The target was a PRC-barrel domain-containing protein from Acetobacteraceae.

Target sequence: MTLPVLAQQPPDPAAFVGREAFASDGARIGLIRRVVTNRDGVPMGLLIEMEDGAVLVPFQQVSNRQGRVILPLTRDEAEALPRLPARN

Starting binder sequence: NEEEEEEEALILLLEEYAKSPSARELFIRKLREKNPQFARSNPGFADEFFDEYTKEMMESVEEEMEAQ

The predicted pose of the binder on its target:
């Protein structure tokens, strides 16, 4: 089954690493640490450093508006997702 | 080896993500909101997409680990 969202967004994944990600409610989430791709190099998710560790957010659900990476979830929603522990 | 440790941690995160009811529910809700007519015509599509989505990422990271 062809996924309806993936075919619409072939941006360069490297352009996202190191940028700030923001929640839909305007809160800062964190720096984008890594773009997770599939075997074909298609961006699938963003690994974002948050205060309590890194969270994975689906790439197909993000937008780039006015040079900002906007996540289609609130900060509270992002905090409810599973996380990697922070690196110390 | 820091790269291998990061890849292993990412696999564990992806496994936890794939099993998380909260991650699945959030993903499905957002995907259905973005594609409302398709969701009505294809009631199981978002669950299938979530499964393929997590599977594809895990396979990619696992392949990178094995290539090292």
């Amino acid at each position: 089954m062809t996924l309806p969202v993936l075919a619409q967004q072939p941006p360069d994944p490297a352009a996202f690493v190191g940028r700030e990600a923001f929640a839909s409610d305007g809160a800062r989430i964190g720096l984008i640490r890594r773009v997770v791709t599939n075997r074909d190099g298609v961006p699938m998710g963003l690994l974002i450093e948050m205060e309590d560790g890194a969270v994975l957010v689906p790439f197909q659900q993000v937008s780039n508006r006015q040079g900002r990476v906007i996540l289609p979830l609130t900060r509270d929603e992002a905090e409810a997702l599973p996380r990697l522990p922070a690196r110390n | 080896n820091e790269e291998e440790e990061e890849e292993e941690a990412l696999i564990l995160l992806l496994e936890e993500y794939a099993k998380s009811p909260s991650a699945r529910e959030l993903f499905i809700r957002k995907l259905r909101e973005k594609n409302p007519q398709f969701a009505r015509s294809n009631p199981g599509f978002a669950d299938e997409f979530f499964d393929e989505y997590t599977k594809e990422m895990m396979e990619s990271v696992e392949e990178e680990m094995e290539a090292q």

All structures and changes in binding described here were computed, and none was measured.

## Step 1: E66R

The mutation E66R was predicted to leave binding essentially unchanged. Position 66 lay near the binder's C-terminus in helix 4, where neither glutamate nor arginine made a lasting contact with the target, so the charge reversal probably had little to act on. The starting design remained the running best.

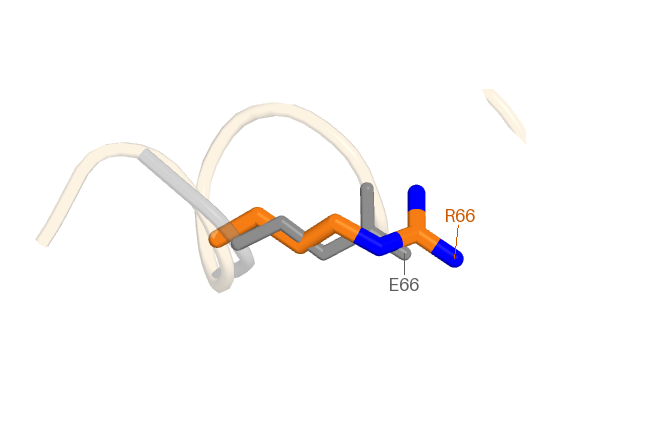
Close-up of E66R, with the old side chain in gray and the new one in orange; target residues, blue in these views, are too distant to appear here. Throughout, dashed lines are the polar contacts of just the one model drawn; the description keeps to bonds found in a majority of the models.

## Step 2: E48K

The calculation neither favored nor disfavored E48K, and it was not kept. The glutamate, also in helix 4, had only grazed the target's M1, and the lysine found no regular partner. Elsewhere, binder L10 gained a contact with target L47 and binder S60 a hydrogen bond to the backbone of target N38, without evident benefit.

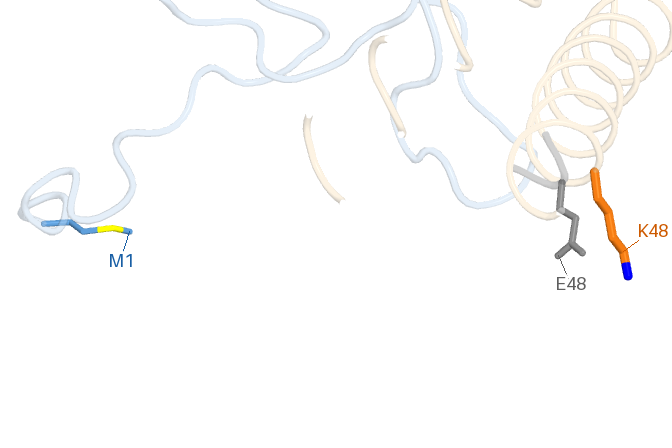
E48K shown with the target's M1.

## Step 3: A9G+S20G+E59D

The combination A9G+S20G+E59D was predicted to improve binding and became the running best. In helix 1, A9 had brushed the target's L84, and G9 brushed both L84 and P85. The loop residue S20 lost its contact with target P82 on becoming glycine, while D59 in helix 4 came just within reach of target R39, which E59 had not engaged.

Unmutated binder residues shifted too. E6 gained a salt bridge to target R34, L10 exchanged target V36 for L47 and L84, and S22 lost a hydrogen bond to the backbone of target A80. The small, flexible glycines may have let helix 1 settle differently, but no individual mutation could be credited.

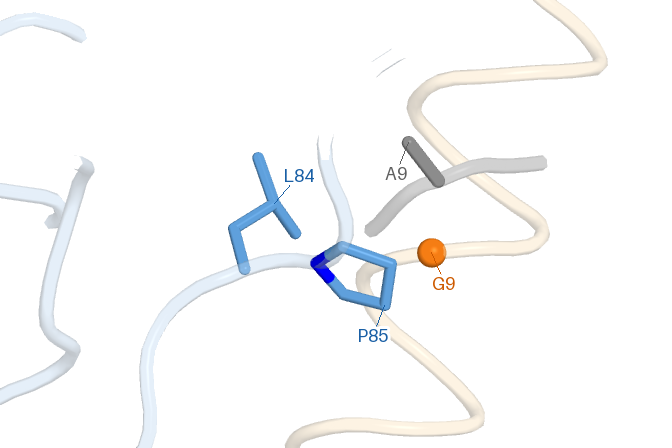
A9G beside the target's L84 and P85.

## Step 4: E5R

E5R was strongly disfavored by the calculation and was discarded. The glutamate in helix 1 had made only marginal contact with the target's R87, yet with arginine in its place the binder could no longer be positioned reliably. So slight an original contact did not explain so large an effect.

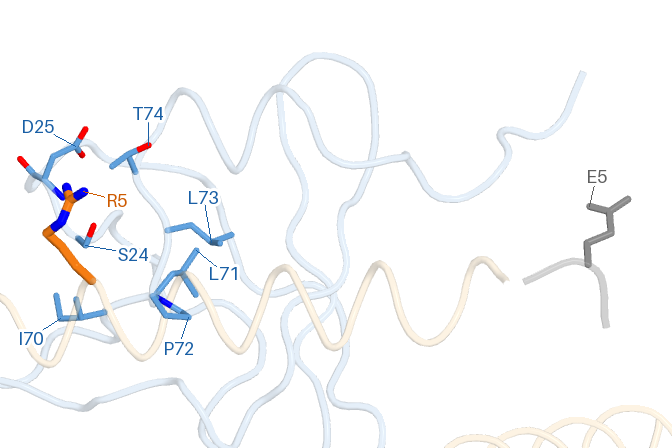
The E5R variant laid onto the earlier design's pose, with target residues S24, D25 and I70 to T74.

## Step 5: E5K

With E5K, predicted binding stayed about the same, and the running best was retained. The lysine gave up the faint contact with target R87 and formed no other. Because lysine reverses the charge just as arginine does, simple repulsion was an unlikely explanation for the previous step, and the difference between the two remained unresolved.

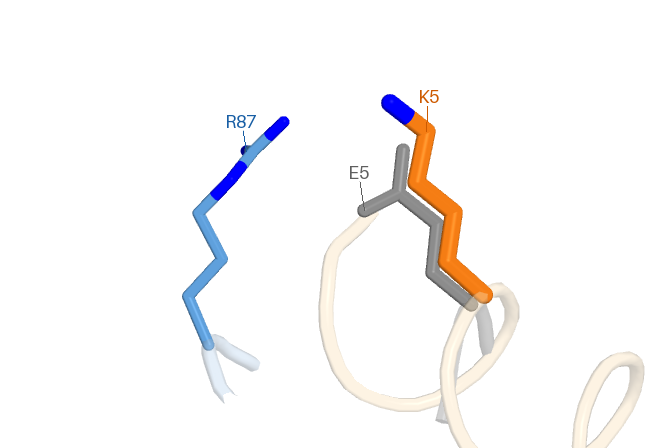
E5K next to the target's R87.

## Step 6: G9Q+E16A+Y17V

Together, G9Q+E16A+Y17V were predicted to impair binding severely and were not adopted. All three lay in helix 1. G9 had been close to the target's L84 and P85, E16 had rested against P82, and Y17 had both packed against L56 and P82 and hydrogen-bonded to their backbones. The variant had no dependable bound arrangement. Valine lacks tyrosine's reach and hydroxyl group, which may have mattered, but its effect could not be separated from the other two.

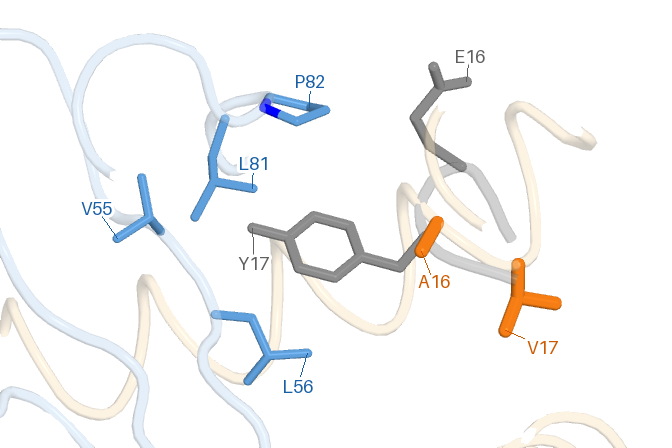
Y17V and E16A superimposed on the earlier pose, near target V55, L56, L81 and P82.

## Step 7: E5Q+M57Y+E64A

E5Q+M57Y+E64A was expected to hurt considerably, so the running best stood. In helix 4, M57 had sat against the target's hydrophobic V36, M44 and L56, and E64 had paired with R34; E5 had merely skimmed target R87. The mutated binder's placement was too uncertain to assign contacts. A rigid ring may have fitted poorly where methionine could bend, and alanine cannot form a salt bridge, though neither change was isolated.

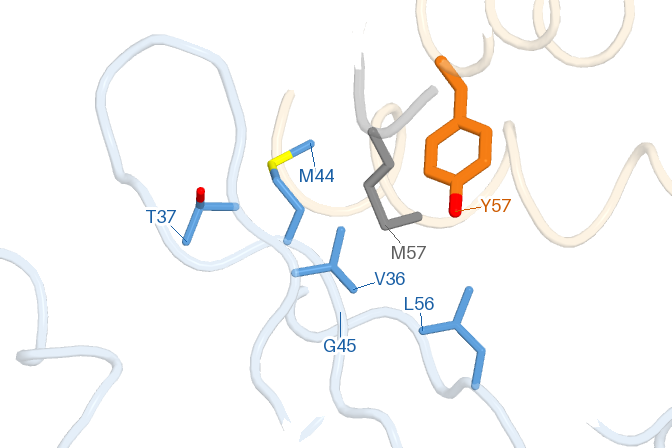
M57Y overlaid on the earlier pose, among target V36, T37, M44, G45 and L56.

## Step 8: L31Q

The single mutation L31Q was predicted to weaken binding greatly and was rejected. L31, in helix 2, had lain against the target's Q61, and no well-defined complex emerged once it was replaced. Although that partner was polar, the position appeared to need a nonpolar side chain, perhaps because leucine also supported the binder's own fold.

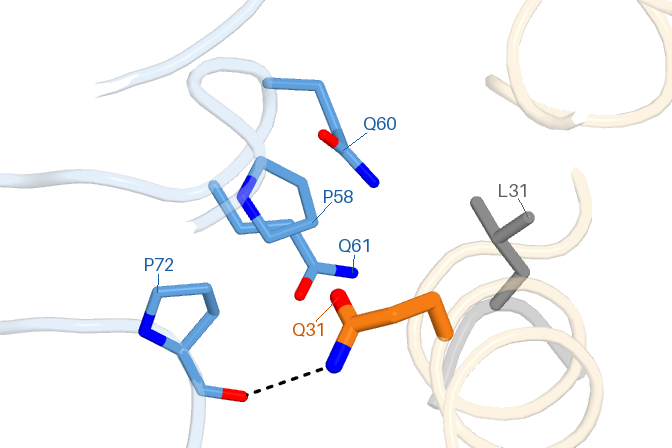
L31Q with the target's P58, Q60, Q61 and P72.

## Step 9: L14I+K30Q+F50Y

The calculation heavily disfavored L14I+K30Q+F50Y, which was set aside. L14 in helix 1 had contacted target L56, and F50 in helix 4 had grazed target P58. K30 in helix 2 had done more, lying along the target's P72 and L73, hydrogen-bonding to the P72 backbone and forming a salt bridge with E77. The variant could not be placed with any certainty. Loss of the lysine's charge was one plausible cause, as were altered branching at position 14 and an added hydroxyl at position 50.

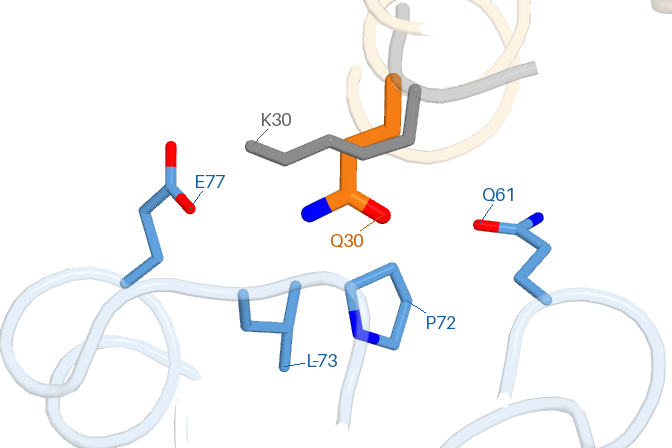
K30Q laid onto the earlier pose, with target Q61, P72, L73 and E77.

## Step 10: M57L

M57L was predicted to diminish binding sharply, and methionine was kept. Whereas M57 had fitted against the target's V36, M44 and L56, the leucine variant yielded no trustworthy binding mode. Both residues are hydrophobic and similar in size, which suggested that this patch required the reach and flexibility of an unbranched side chain.

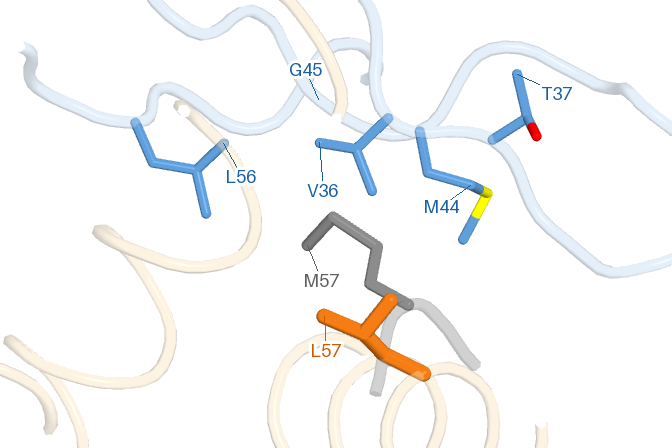
M57L superimposed on the earlier pose, with target V36, T37, M44, G45 and L56.

## Step 11: Y53W

Y53W was predicted to boost binding substantially and was carried forward in the new running best. The tyrosine in helix 4 had hydrogen-bonded to the target backbone at M44, F59 and Q60 and packed against M44, P58 and Q60. Tryptophan kept the bond to M44 and the contact with P58, gave up the rest, and reached L56.

Binder F27 also gained a contact with target Q61, and binder M57 with target G45, while binder L10 and S60 lost their packing against target R34 and N38, respectively. The larger indole probably covered the nonpolar surface better while still donating a hydrogen bond, outweighing the polar contacts it surrendered.

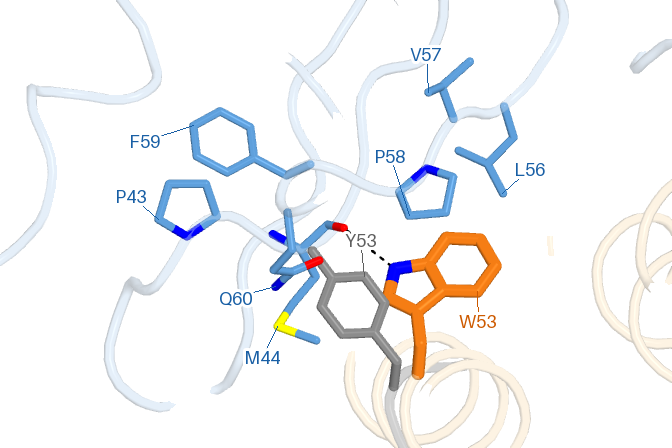
Y53W against the target's P43, M44 and L56 to Q60.

## Step 12: K30G

K30G was disfavored by the calculation and was not retained. In the running best, the lysine had rested on target P72 and paired with E77, whereas glycine only brushed Q61. Binder L26 also lost target L81, and new contacts from binder E6 to target L84 and binder F27 to target P72 did not compensate. The cost plausibly reflected both the missing salt bridge and glycine's tendency to destabilize helices.

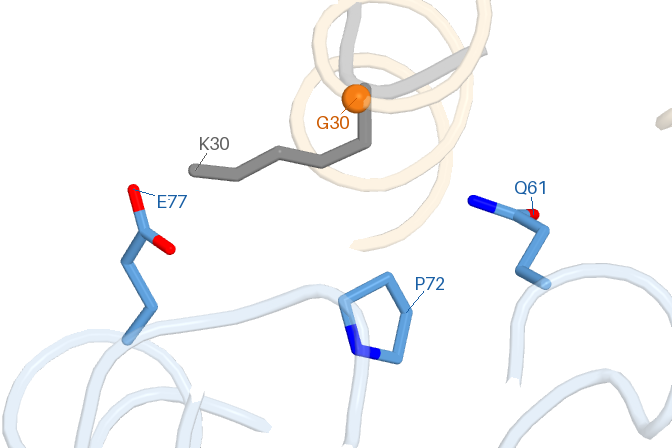
K30G with the target's Q61, P72 and E77.

## Step 13: E5R+E16A+K30G

The set E5R+E16A+K30G was predicted to impair binding markedly and was dropped. None of the new residues engaged the target steadily, so the contacts of binder E16 with target P82, and of binder K30 with target P72 and E77, disappeared. Binder L26 lost target L73 and L81, and a backbone hydrogen bond with target Q61 was lost by binder F27 and gained by K34. The penalty exceeded that of K30G alone, implicating E5R, E16A or their combination with it.

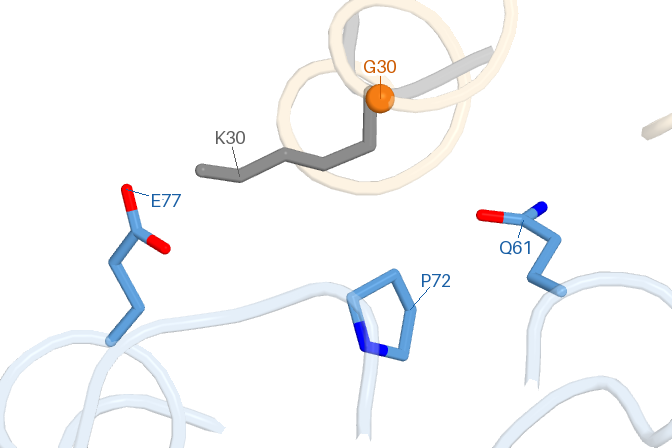
K30G in the triple mutant, with target Q61, P72 and E77.

## Step 14: F27S+W53D+M57Y

F27S+W53D+M57Y was expected to hurt badly, leaving the running best in place. F27 in helix 2 had spanned the target's V57, P58, Q61, L73 and L81, while W53 and M57 had covered the adjoining surface around target M44 and L56. No reliable complex was obtained. Exchanging two aromatic rings for small polar or charged groups probably removed much of the interface's hydrophobic center, although each mutation's share was unknown.

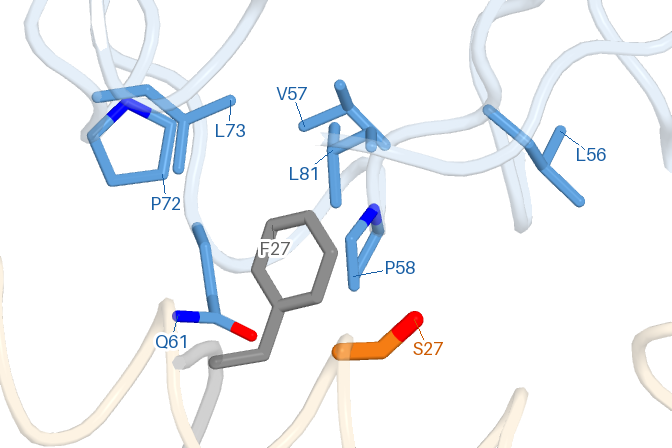
F27S overlaid on the earlier pose, with target L56 to P58, Q61, P72, L73 and L81.

## Step 15: K34V

The calculation strongly disfavored K34V, and it was not adopted. The lysine in helix 2 had only skimmed target S63. Valine packed against target Q61, while binder L10 regained target R34 and binder K30 its hydrogen bond to the backbone of target P72. These gains did not explain the outcome; loss of positive charge or valine's lower helix propensity may have been responsible.

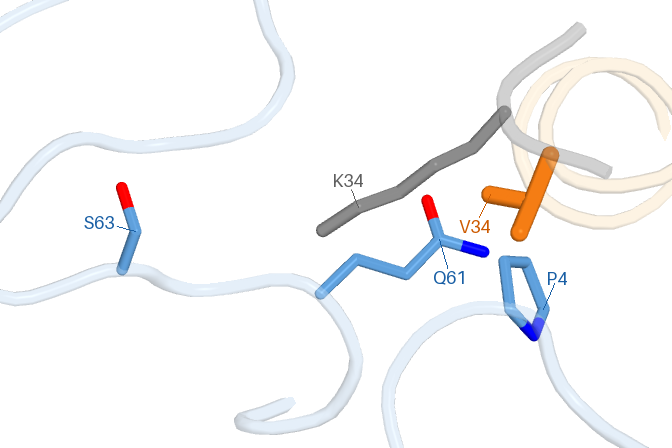
K34V near the target's P4, Q61 and S63.

## Step 16: E2D

E2D was expected neither to help nor to hurt, and the running best was unchanged. The glutamate at the start of helix 1 had formed a salt bridge with target R87, which the shorter aspartate did not maintain. An ion pair at a helix end is often mobile and solvated, and this one apparently contributed little.

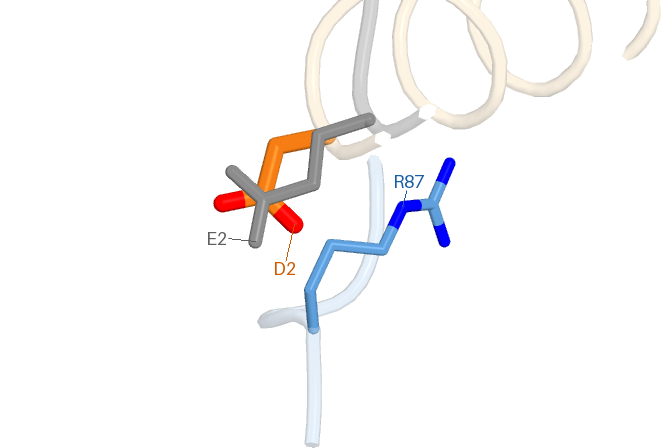
E2D beside the target's R87.

## Step 17: L10V

L10V made no appreciable difference to predicted binding and was not carried forward. The leucine in helix 1 had packed against target L47 and L84, whereas valine touched these and L56 only lightly. New contacts from binder E6, F27 and W53 to target L47, P72 and V57, respectively, may have offset the smaller side chain.

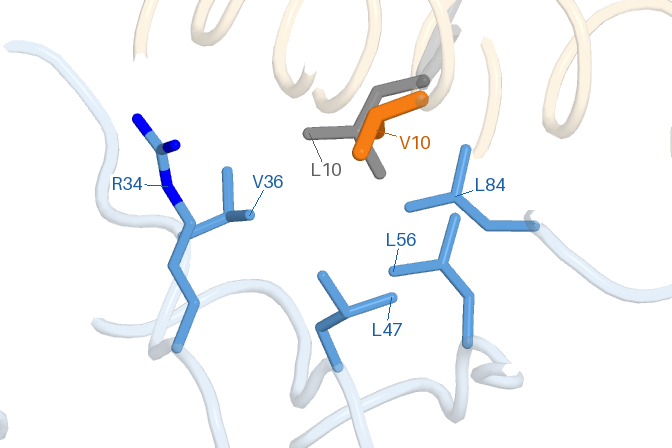
L10V among the target's R34, V36, L47, L56 and L84.

## Step 18: Y17I

Y17I was predicted to weaken binding, so tyrosine stayed. Y17 had lain against target L56 and P82 and hydrogen-bonded to the L56 backbone, but isoleucine scarcely reached P82. Binder A23 gained a contact with target P82, while binder L26 lost target L81. Hydrophobicity alone seemed insufficient without tyrosine's length and hydroxyl, a reading consistent with the valine-containing variant of step 6.

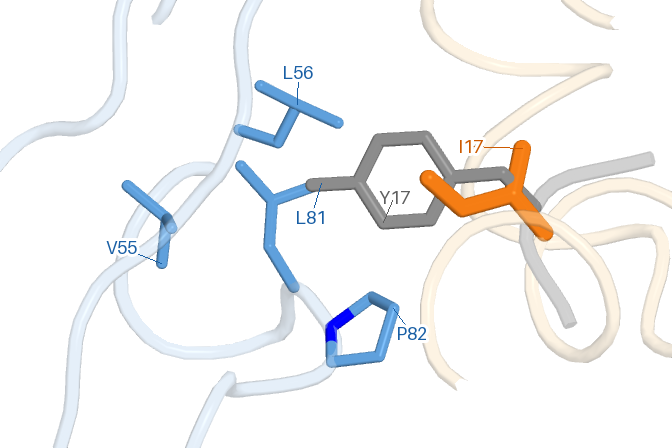
Y17I with the target's V55, L56, L81 and P82.

## Step 19: K34S

K34S was predicted to diminish binding greatly and was rejected. Serine traded the lysine's glancing contact with target S63 for equally faint ones with Q60 and Q61, and binder W53 lost its packing against target L56. Since both a polar and a nonpolar replacement fared poorly, lysine's charge, length or helix preference probably mattered in a way its direct contacts did not reveal.

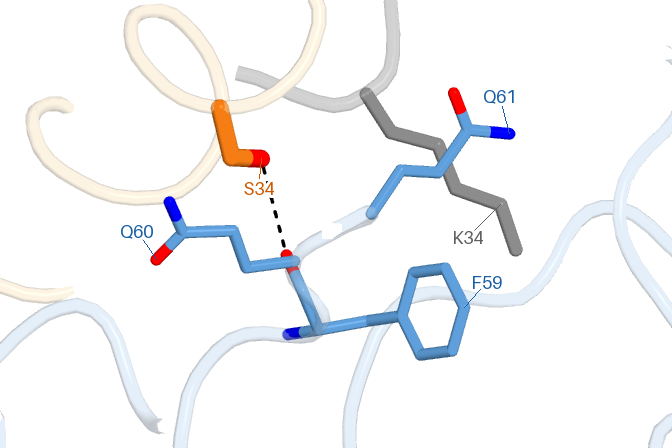
K34S, with the old binder laid onto the new pose, near target F59, Q60 and Q61.

## The final design and the target's preferences

The overall best design was that of step 11, carrying A9G+S20G+Y53W+E59D. It was predicted to bind far more strongly than the starting design, and its interface was modelled with confidence.

Final binder sequence: NEEEEEEEGLILLLEEYAKGPSARELFIRKLREKNPQFARSNPGFADEFFDEWTKEMMDSVEEEMEAQ

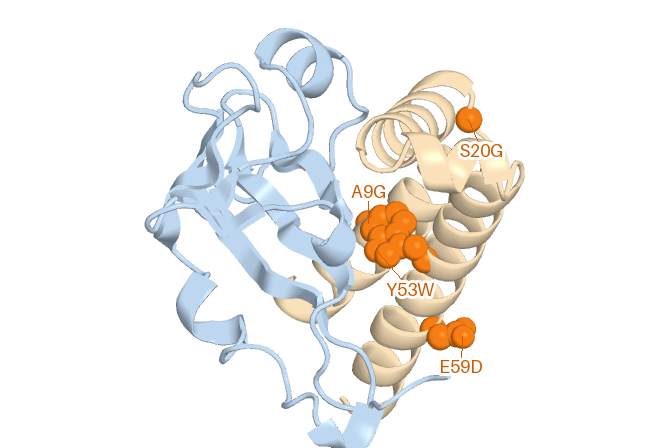
The final complex, with the target in pale blue, the binder in pale orange and the side chains that differ from the start as orange spheres.

The predictions favored a binder that covered the target's nonpolar surface around M44, L56 and P58 with large, well-fitted side chains. Tryptophan was preferred to tyrosine at binder position 53, and tyrosine to isoleucine at 17; each preferred residue combined packing with a hydrogen bond to the target backbone. Position 57 favored flexible methionine over leucine, and position 31 leucine over glutamine. Binder L13, L14, L26 and F27 completed the modelled hydrophobic face, though none was mutated alone.

Around this center, the calculation favored lysine at binder position 30, opposite target E77, and at 34, for less clear reasons. Acidic binder residues at 6, 7, 63 and 64 faced the target's R33, R34 and R39, but their individual value was not established. Binder positions 2, 10, 48 and 66 tolerated the substitutions tried. The predictions argued against shortening the side chains at 17, 30 and 34, introducing branching at 57 or polarity at 31, and placing arginine at 5.